Biochemist: The target is a bacterial TerB family tellurite resistance protein: MGKHKNWSEKEFRAYLFLYAADSNFEYNAEEKSFIESKFDVKTLEAIKSETDNLNDFQRSKIITDYIKLKNIKQKKLDQMLDEIKEVYLADGRFDQYEQSIFKMLKKKMKAK

The starting minibinder is: SKKEEYLREKERLERFFVHFVGVFVGPKEENHKDAIKFFKENTKSEKEFKKFKKSLFKILKKLLKNV

This is the structural model for those sequences.
Amino acid sequence: MGKHKNWSEKEFRAYLFLYAADSNFEYNAEEKSFIESKFDVKTLEAIKSETDNLNDFQRSKIITDYIKLKNIKQKKLDQMLDEIKEVYLADGRFDQYEQSIFKMLKKKMKAK
Amino acid sequence: SKKEEYLREKERLERFFVHFVGVFVGPKEENHKDAIKFFKENTKSEKEFKKFKKSLFKILKKLLKNV
Repeated sequence: MGKHKNWSEKEFRAYLFLYAADSNFEYNAEEKSFIESKFDVKTLEAIKSETDNLNDFQRSKIITDYIKLKNIKQKKLDQMLDEIKEVYLADGRFDQYEQSIFKMLKKKMKAK
Repeated sequence: SKKEEYLREKERLERFFVHFVGVFVGPKEENHKDAIKFFKENTKSEKEFKKFKKSLFKILKKLLKNV
């Protein structure tokens, strides 16, 4: 069983930020600095360690599984999505790639 | 240079396409390898690259229409 079932909401938020940044494929200092301003490095490293060996499908599935397990309501999911969008805006751009990745994530973040 | 910019754009699109395949097709290692091969076979020229990019985002627009 994956340890993500026991994640706090803050740990899940950290995971979402890492997922969004990793999916961008243009990792930059602004995004890294923004994420590290929100979460301590030890938390980020722990989550990376727990999920490093997973493929893209498995990483995506964690999102839908956690939402269902914790019965997260759409209002809170929308708040998380707003926060994630800030990762993409950190360098002053929200380009075609980032917009598509964000929509793919939005599709996954629906209340069950 | 313009050539260097093209190569960086091509690399970014390749990584994006691989991610797309993982999300919508499936997360198997074979799909990863197949996606890279498919991308390279269909982007051998700048003309083919531009066509591939246009087609991919057109497909994505349809897949994400109601999101």

All structures and outcomes here come from computational predictions, not measurements.

How does the first candidate, Arg12→His with Leu64→Trp, fare?

Structural biologist: It ranks far lower than the start. Binder Arg12 hydrogen-bonds to target Asn24 and forms salt bridges with Glu26 and Asp95, while binder Leu64 rests against target Ser100, Lys103 and Met104. The mutant has no reliable placement, and either change could be responsible.

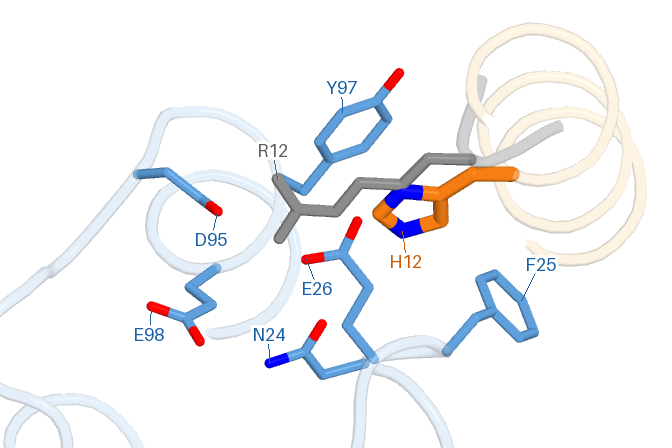
Arg12→His near target Asn24, Glu26 and Asp95, with the old side chain gray, the new one orange and target residues blue. Throughout, dashed lines are the polar contacts of just the one model drawn; only those that persist from model to model count as bonds in the text.

Biochemist: What about Glu9→Asp, in the first helix?

Structural biologist: It is predicted to bind better and becomes the working design. Glutamate only grazes target Tyr97, whereas aspartate packs against it and makes a hydrogen bond. The shorter side chain probably positions its carboxylate better.

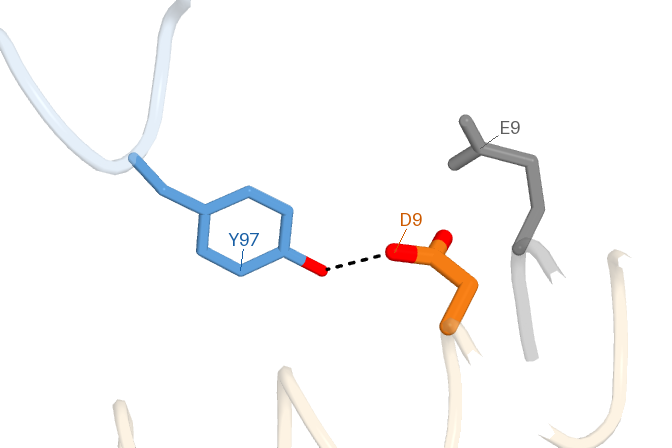
Glu9→Asp beside target Tyr97.

Biochemist: And Arg12→Ser with Pro27→Tyr?

Structural biologist: That is expected to be a much weaker binder, with no dependable bound structure. Serine cannot replace arginine's salt bridges, but the loop also loses a proline that lay against target Phe57, so the cause is unresolved.

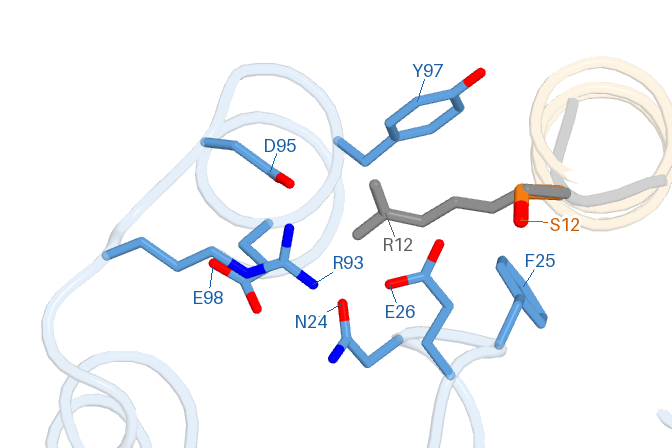
Arg12→Ser overlaid on the earlier design's pose, near target Asn24, Glu26 and Asp95.

Biochemist: What does Leu13→Val do?

Structural biologist: It ranks far lower. Both side chains touch target Tyr97, and binder Lys53 switches from packing against that ring to hydrogen bonding with the residue. The contacts don't explain so large a drop, though valine's poorer fit to helices may contribute.

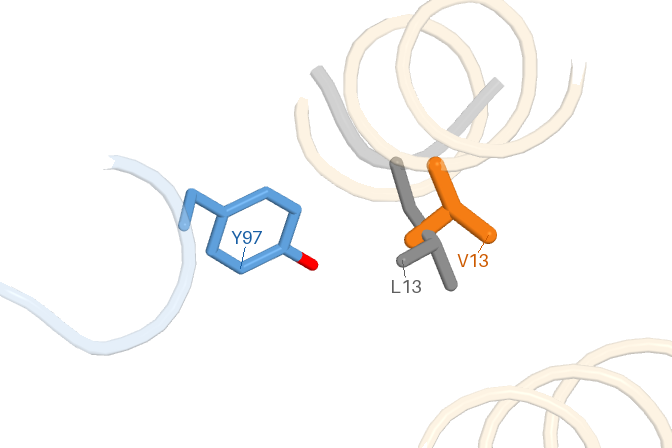
Leu13→Val beside target Tyr97.

Biochemist: How about His32→Glu with Lys53→Val?

Structural biologist: Predicted binding is far worse. In the working design, His32 on the second helix meets target Phe57, and Lys53 on the third meets target Tyr97. Either contact might suffer, but the candidate's position is too uncertain to tell.

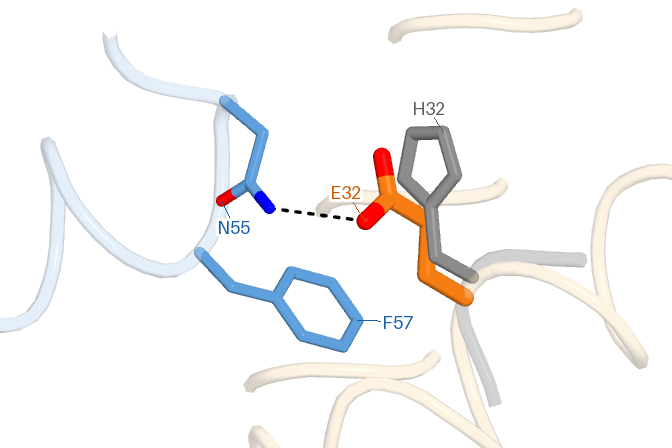
His32→Glu near target Asn55 and Phe57.

Biochemist: And Phe16→Leu with Lys44→Pro?

Structural biologist: It ranks about the same, so neither is kept. Leucine retains contact with target Tyr97, Ser100, Ile101 and Met104 but loses Phe25, suggesting that a ring is dispensable here. Binder position 44 lies in a loop without lasting target contact.

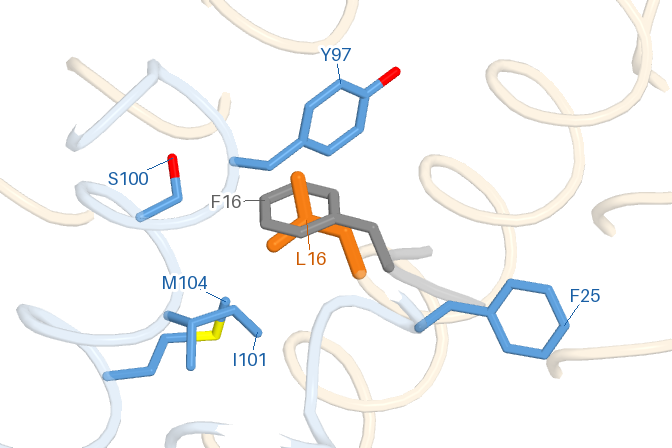
Phe16→Leu among target Phe25, Tyr97, Ile101 and Met104.

Biochemist: What happens with the binder's Phe57→Asp?

Structural biologist: A much weaker binder is expected. This third-helix ring lies against target Gln96 and Tyr97, and no trustworthy complex emerges without it. A small, charged side chain is probably a poor substitute for that broad nonpolar surface.

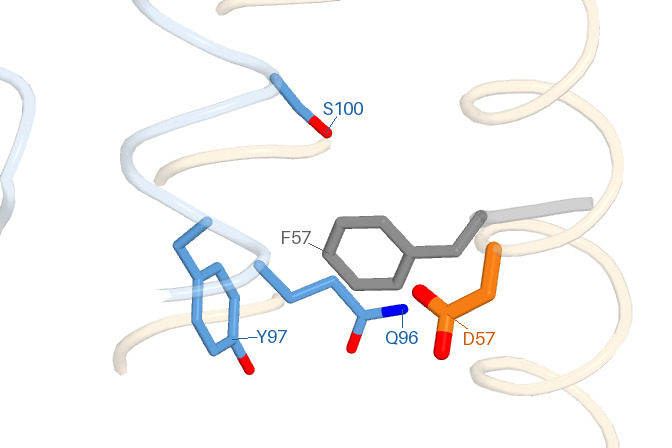
Binder Phe57→Asp overlaid on the earlier design's pose, near target Gln96 and Tyr97.

Biochemist: What about His19→Phe with Gly22→Asn?

Structural biologist: This candidate ranks far higher, and both mutations join the working design. Phenylalanine keeps histidine's contacts with target Tyr19, Phe25 and Met104, adding Asp56 and Ile101. Where glycine merely brushed target Phe57, asparagine hydrogen-bonds to target Asp56. Fuller nonpolar packing and the new bond may both help the first helix, but their shares are unknown.

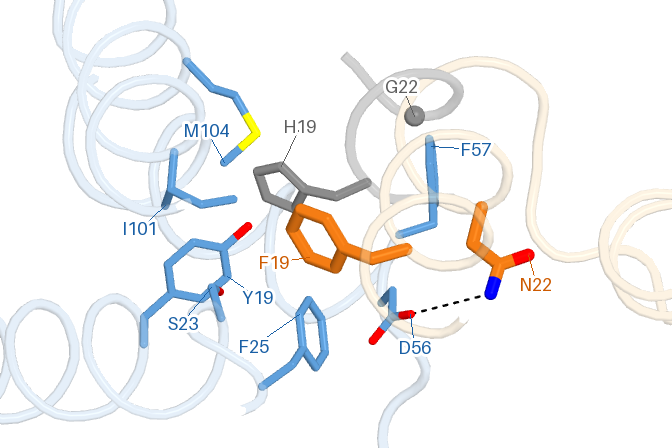
His19→Phe and Gly22→Asn with target Tyr19, Phe25, Asp56, Ile101 and Met104.

Biochemist: And Arg12→Lys with Asn22→Leu?

Structural biologist: The pair is predicted to bind far worse, and cannot be placed with confidence. Lysine keeps the charge but lacks arginine's spread of hydrogen-bond donors, while leucine's side chain cannot hydrogen-bond to target Asp56. Either could matter.

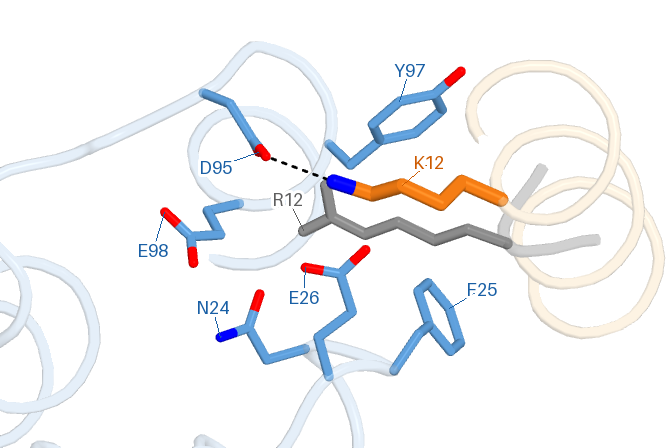
Arg12→Lys near target Asn24, Glu26 and Asp95.

Biochemist: How does Lys53→Phe fare?

Structural biologist: It ranks lower. The ring touches target Gln96 as well as lysine's partner Tyr97, but binder Asp9 loses its hydrogen bond to Tyr97. That loss may outweigh the added packing.

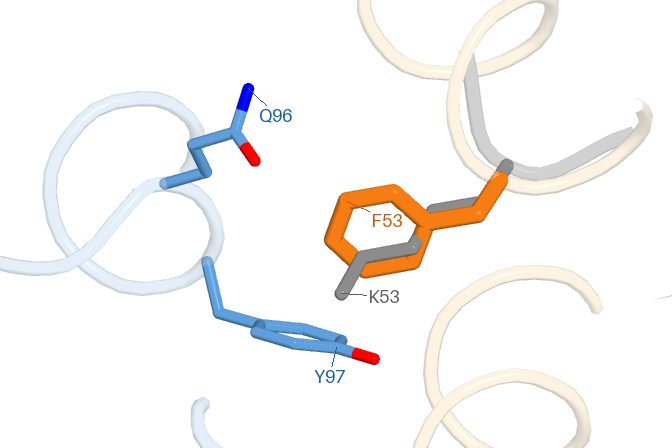
Lys53→Phe beside target Gln96 and Tyr97.

Biochemist: And Thr43→Ser?

Structural biologist: Predicted binding is essentially unchanged, and threonine stays. Neither side chain steadily engages the target from this loop.

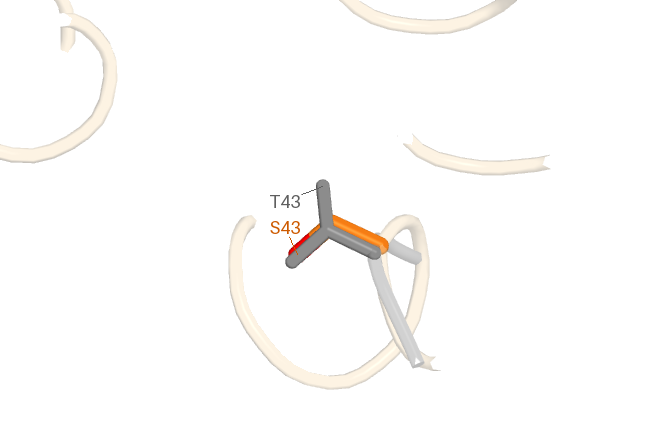
Thr43→Ser, with no target residue close enough to draw.

Biochemist: What about Phe16→Leu with Ser45→Thr?

Structural biologist: It is expected to be a stronger binder, and becomes the working design. Leucine trades target Phe25 and Ser100 for Met104, keeping Tyr97 and Ile101, while loop position 45 has no steady contact either way. The binder shifts: its Arg15 gains a salt bridge and hydrogen bond to target Asp22, and its Phe19 leaves target Tyr19, Phe25 and Asp56. Leucine gave no gain earlier, so the changed neighbours or the accompanying mutations may explain the difference.

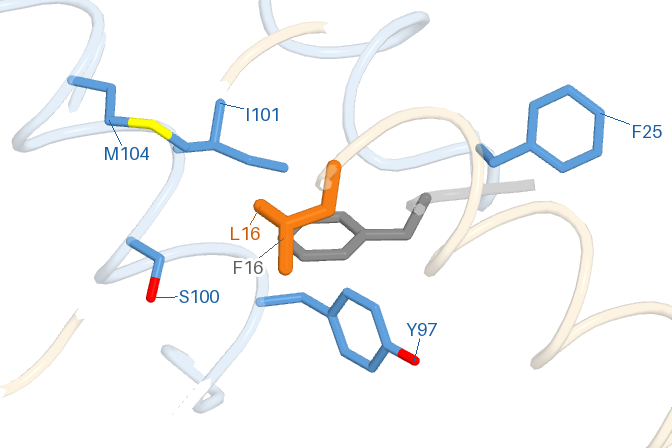
Phe16→Leu near target Phe25, Tyr97, Ile101 and Met104.

Biochemist: And Leu16→Phe with Asn22→Gly?

Structural biologist: That ranks lower. Phenylalanine regains target Phe25, but binder Arg15 loses its bonds to target Asp22. Glycine also gives up asparagine's packing against target Phe57 and its hydrogen bond, by now to target Lys108. Both reversions may cost something.

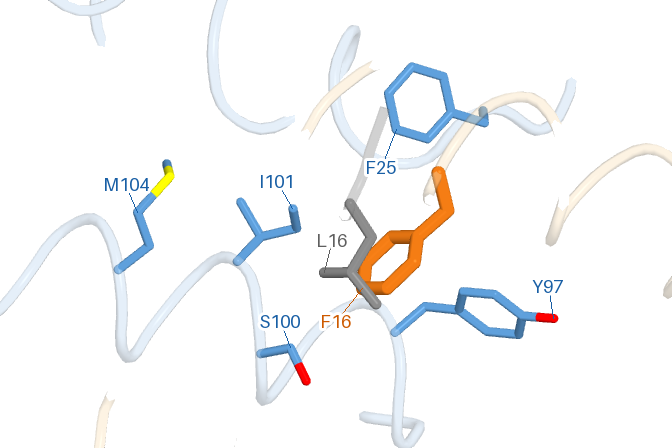
Leu16→Phe among target Phe25, Tyr97, Ile101 and Met104.

Biochemist: What does Leu13→Ile do?

Structural biologist: It ranks about level, so leucine stays. Isoleucine only skims target Tyr97, and binder Asp9 loses its hydrogen bond there. That bond is evidently not always decisive, and since isoleucine branches like valine, branching alone cannot explain valine's result.

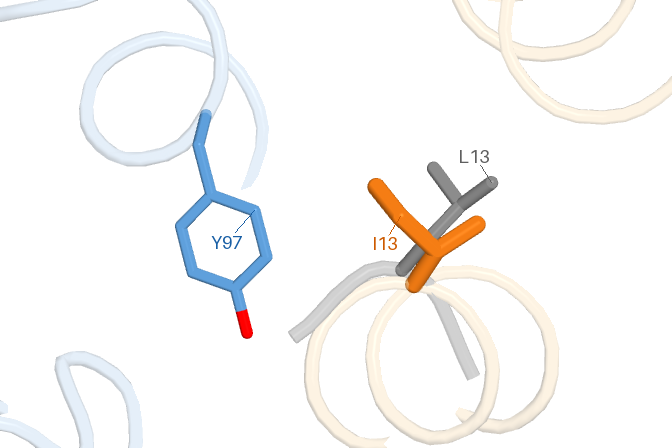
Leu13→Ile beside target Tyr97.

Biochemist: How about His32→Tyr?

Structural biologist: It is predicted to bind about as well and isn't adopted. Either ring lies against target Asn55 and Phe57, apparently doing the same job.

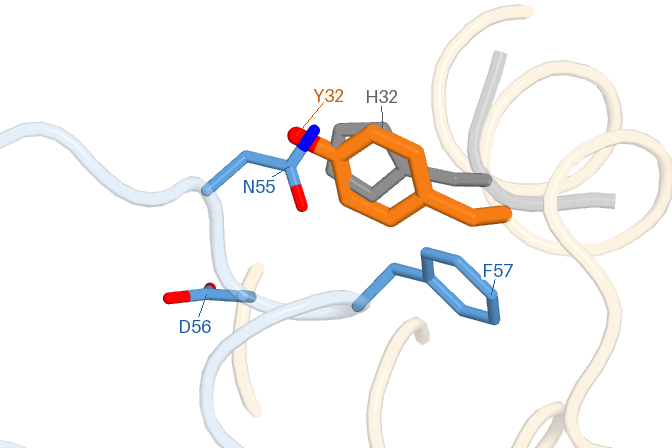
His32→Tyr near target Asn55 and Phe57.

Biochemist: And Phe19→Trp with Leu64→Ser?

Structural biologist: This one ranks far lower. Tryptophan gains a hydrogen bond to target Tyr19 but loses Ile101, as does binder Leu16. Serine keeps target Lys103 while losing Ser100 and Met104. Poorer coverage of the nonpolar patch is a plausible cause, through either mutation.

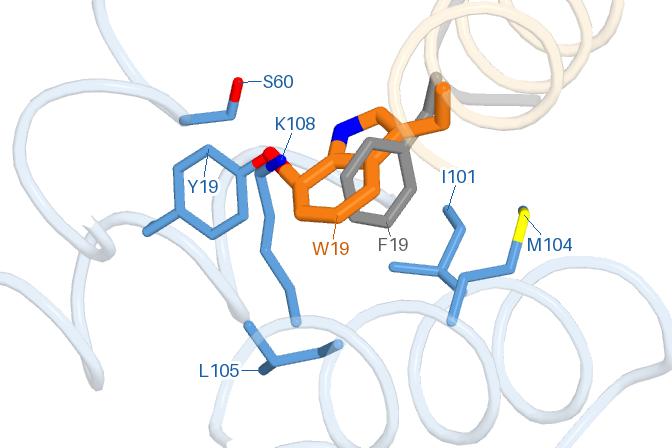
Phe19→Trp among target Tyr19, Ile101, Met104 and Leu105.

Biochemist: What happens with Glu29→Asp and Leu60→Val?

Structural biologist: A weaker binder is expected. Aspartate loses glutamate's hydrogen bond to target Asn55, and valine loses leucine's contact with target Met104, scarcely reaching Ser100. Both replacements seem too short.

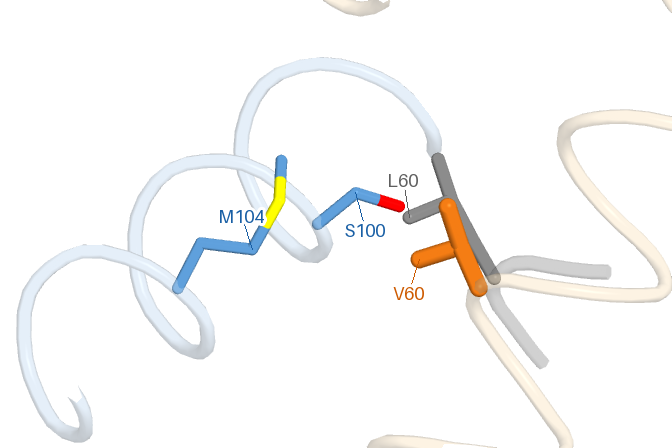
Leu60→Val near target Ser100 and Met104.

Biochemist: And Val23→Phe with Gly26→Tyr?

Structural biologist: Together they are predicted to bind much worse. Phenylalanine swaps target Lys107 for Leu105, and tyrosine finds no steady partner where glycine grazed target Phe57. Binder Leu16 also loses target Ile101 and Met104. Extra bulk may disturb the packing, or the loop may need glycine's flexibility.

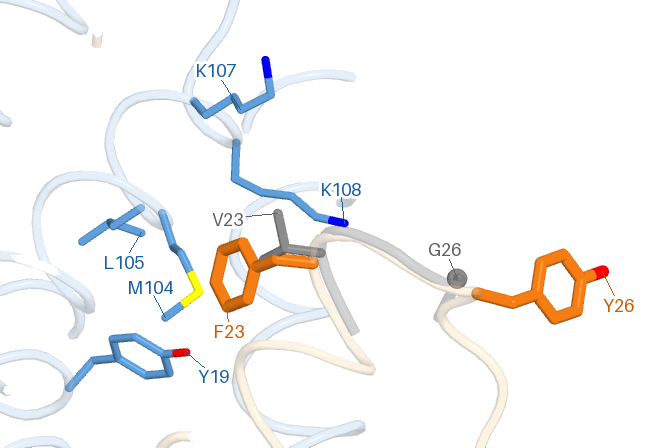
Val23→Phe and Gly26→Tyr with target Met104, Leu105, Lys107 and Lys108.

Biochemist: How does Val18→Phe with Leu60→Met fare?

Structural biologist: It ranks lower. Position 18 adds target Asp56 to Phe57, and position 60 adds target Ser100 to Met104, while binder Leu64 loses Ser100. These contacts don't clearly explain the decline.

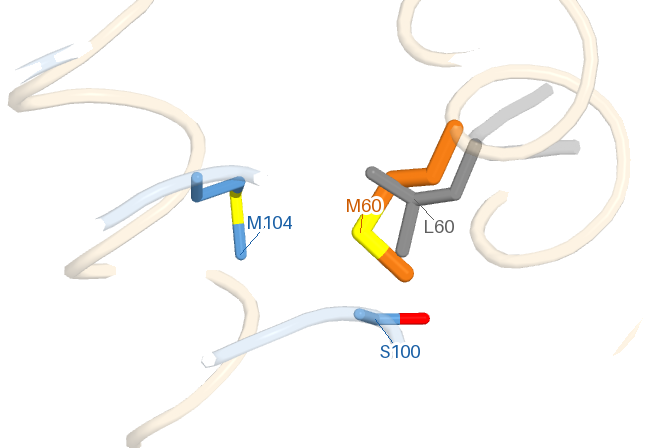
Leu60→Met near target Ser100 and Met104.

Biochemist: Which design is best overall?

Structural biologist: The one carrying Glu9→Asp, Phe16→Leu, His19→Phe, Gly22→Asn and Ser45→Thr. It ranks far higher than the start, with a confidently predicted interface: SKKEEYLRDKERLERLFVFFVNVFVGPKEENHKDAIKFFKENTKTEKEFKKFKKSLFKILKKLLKNV

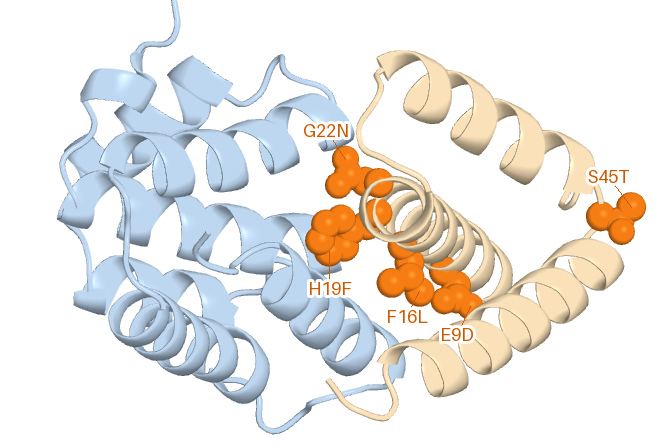
The final complex, with the target pale blue, the binder pale orange and side chains that differ from the start as orange spheres.

Biochemist: So what does this target want from a binder?

Structural biologist: The predictions favor a nonpolar core with polar contacts around it. Binder Leu16, Phe19, Val23, Phe24, Leu60 and Leu64 cover the patch around target Met104. Binder Leu13, Lys53 and Phe57 surround target Tyr97, with a short acid, Asp9, hydrogen-bonding to it.

They also favor binder Arg12 facing target Glu26 and Asp95, although it never changes alone. In the final model, binder Arg15 pairs with target Asp22 and Asp56, while binder Asn22 and Glu29 hydrogen-bond to target Lys108 and Asn55, respectively. A ring at binder position 32 suits target Phe57.

On the binder, the predictions argue against valine at 13, phenylalanine at 53 and aspartate at 57. Less certainly, because the mutations come in pairs, they discourage replacing Arg12, shrinking Leu60 or Leu64, and adding bulk to Val18, Phe19, Val23 or Gly26.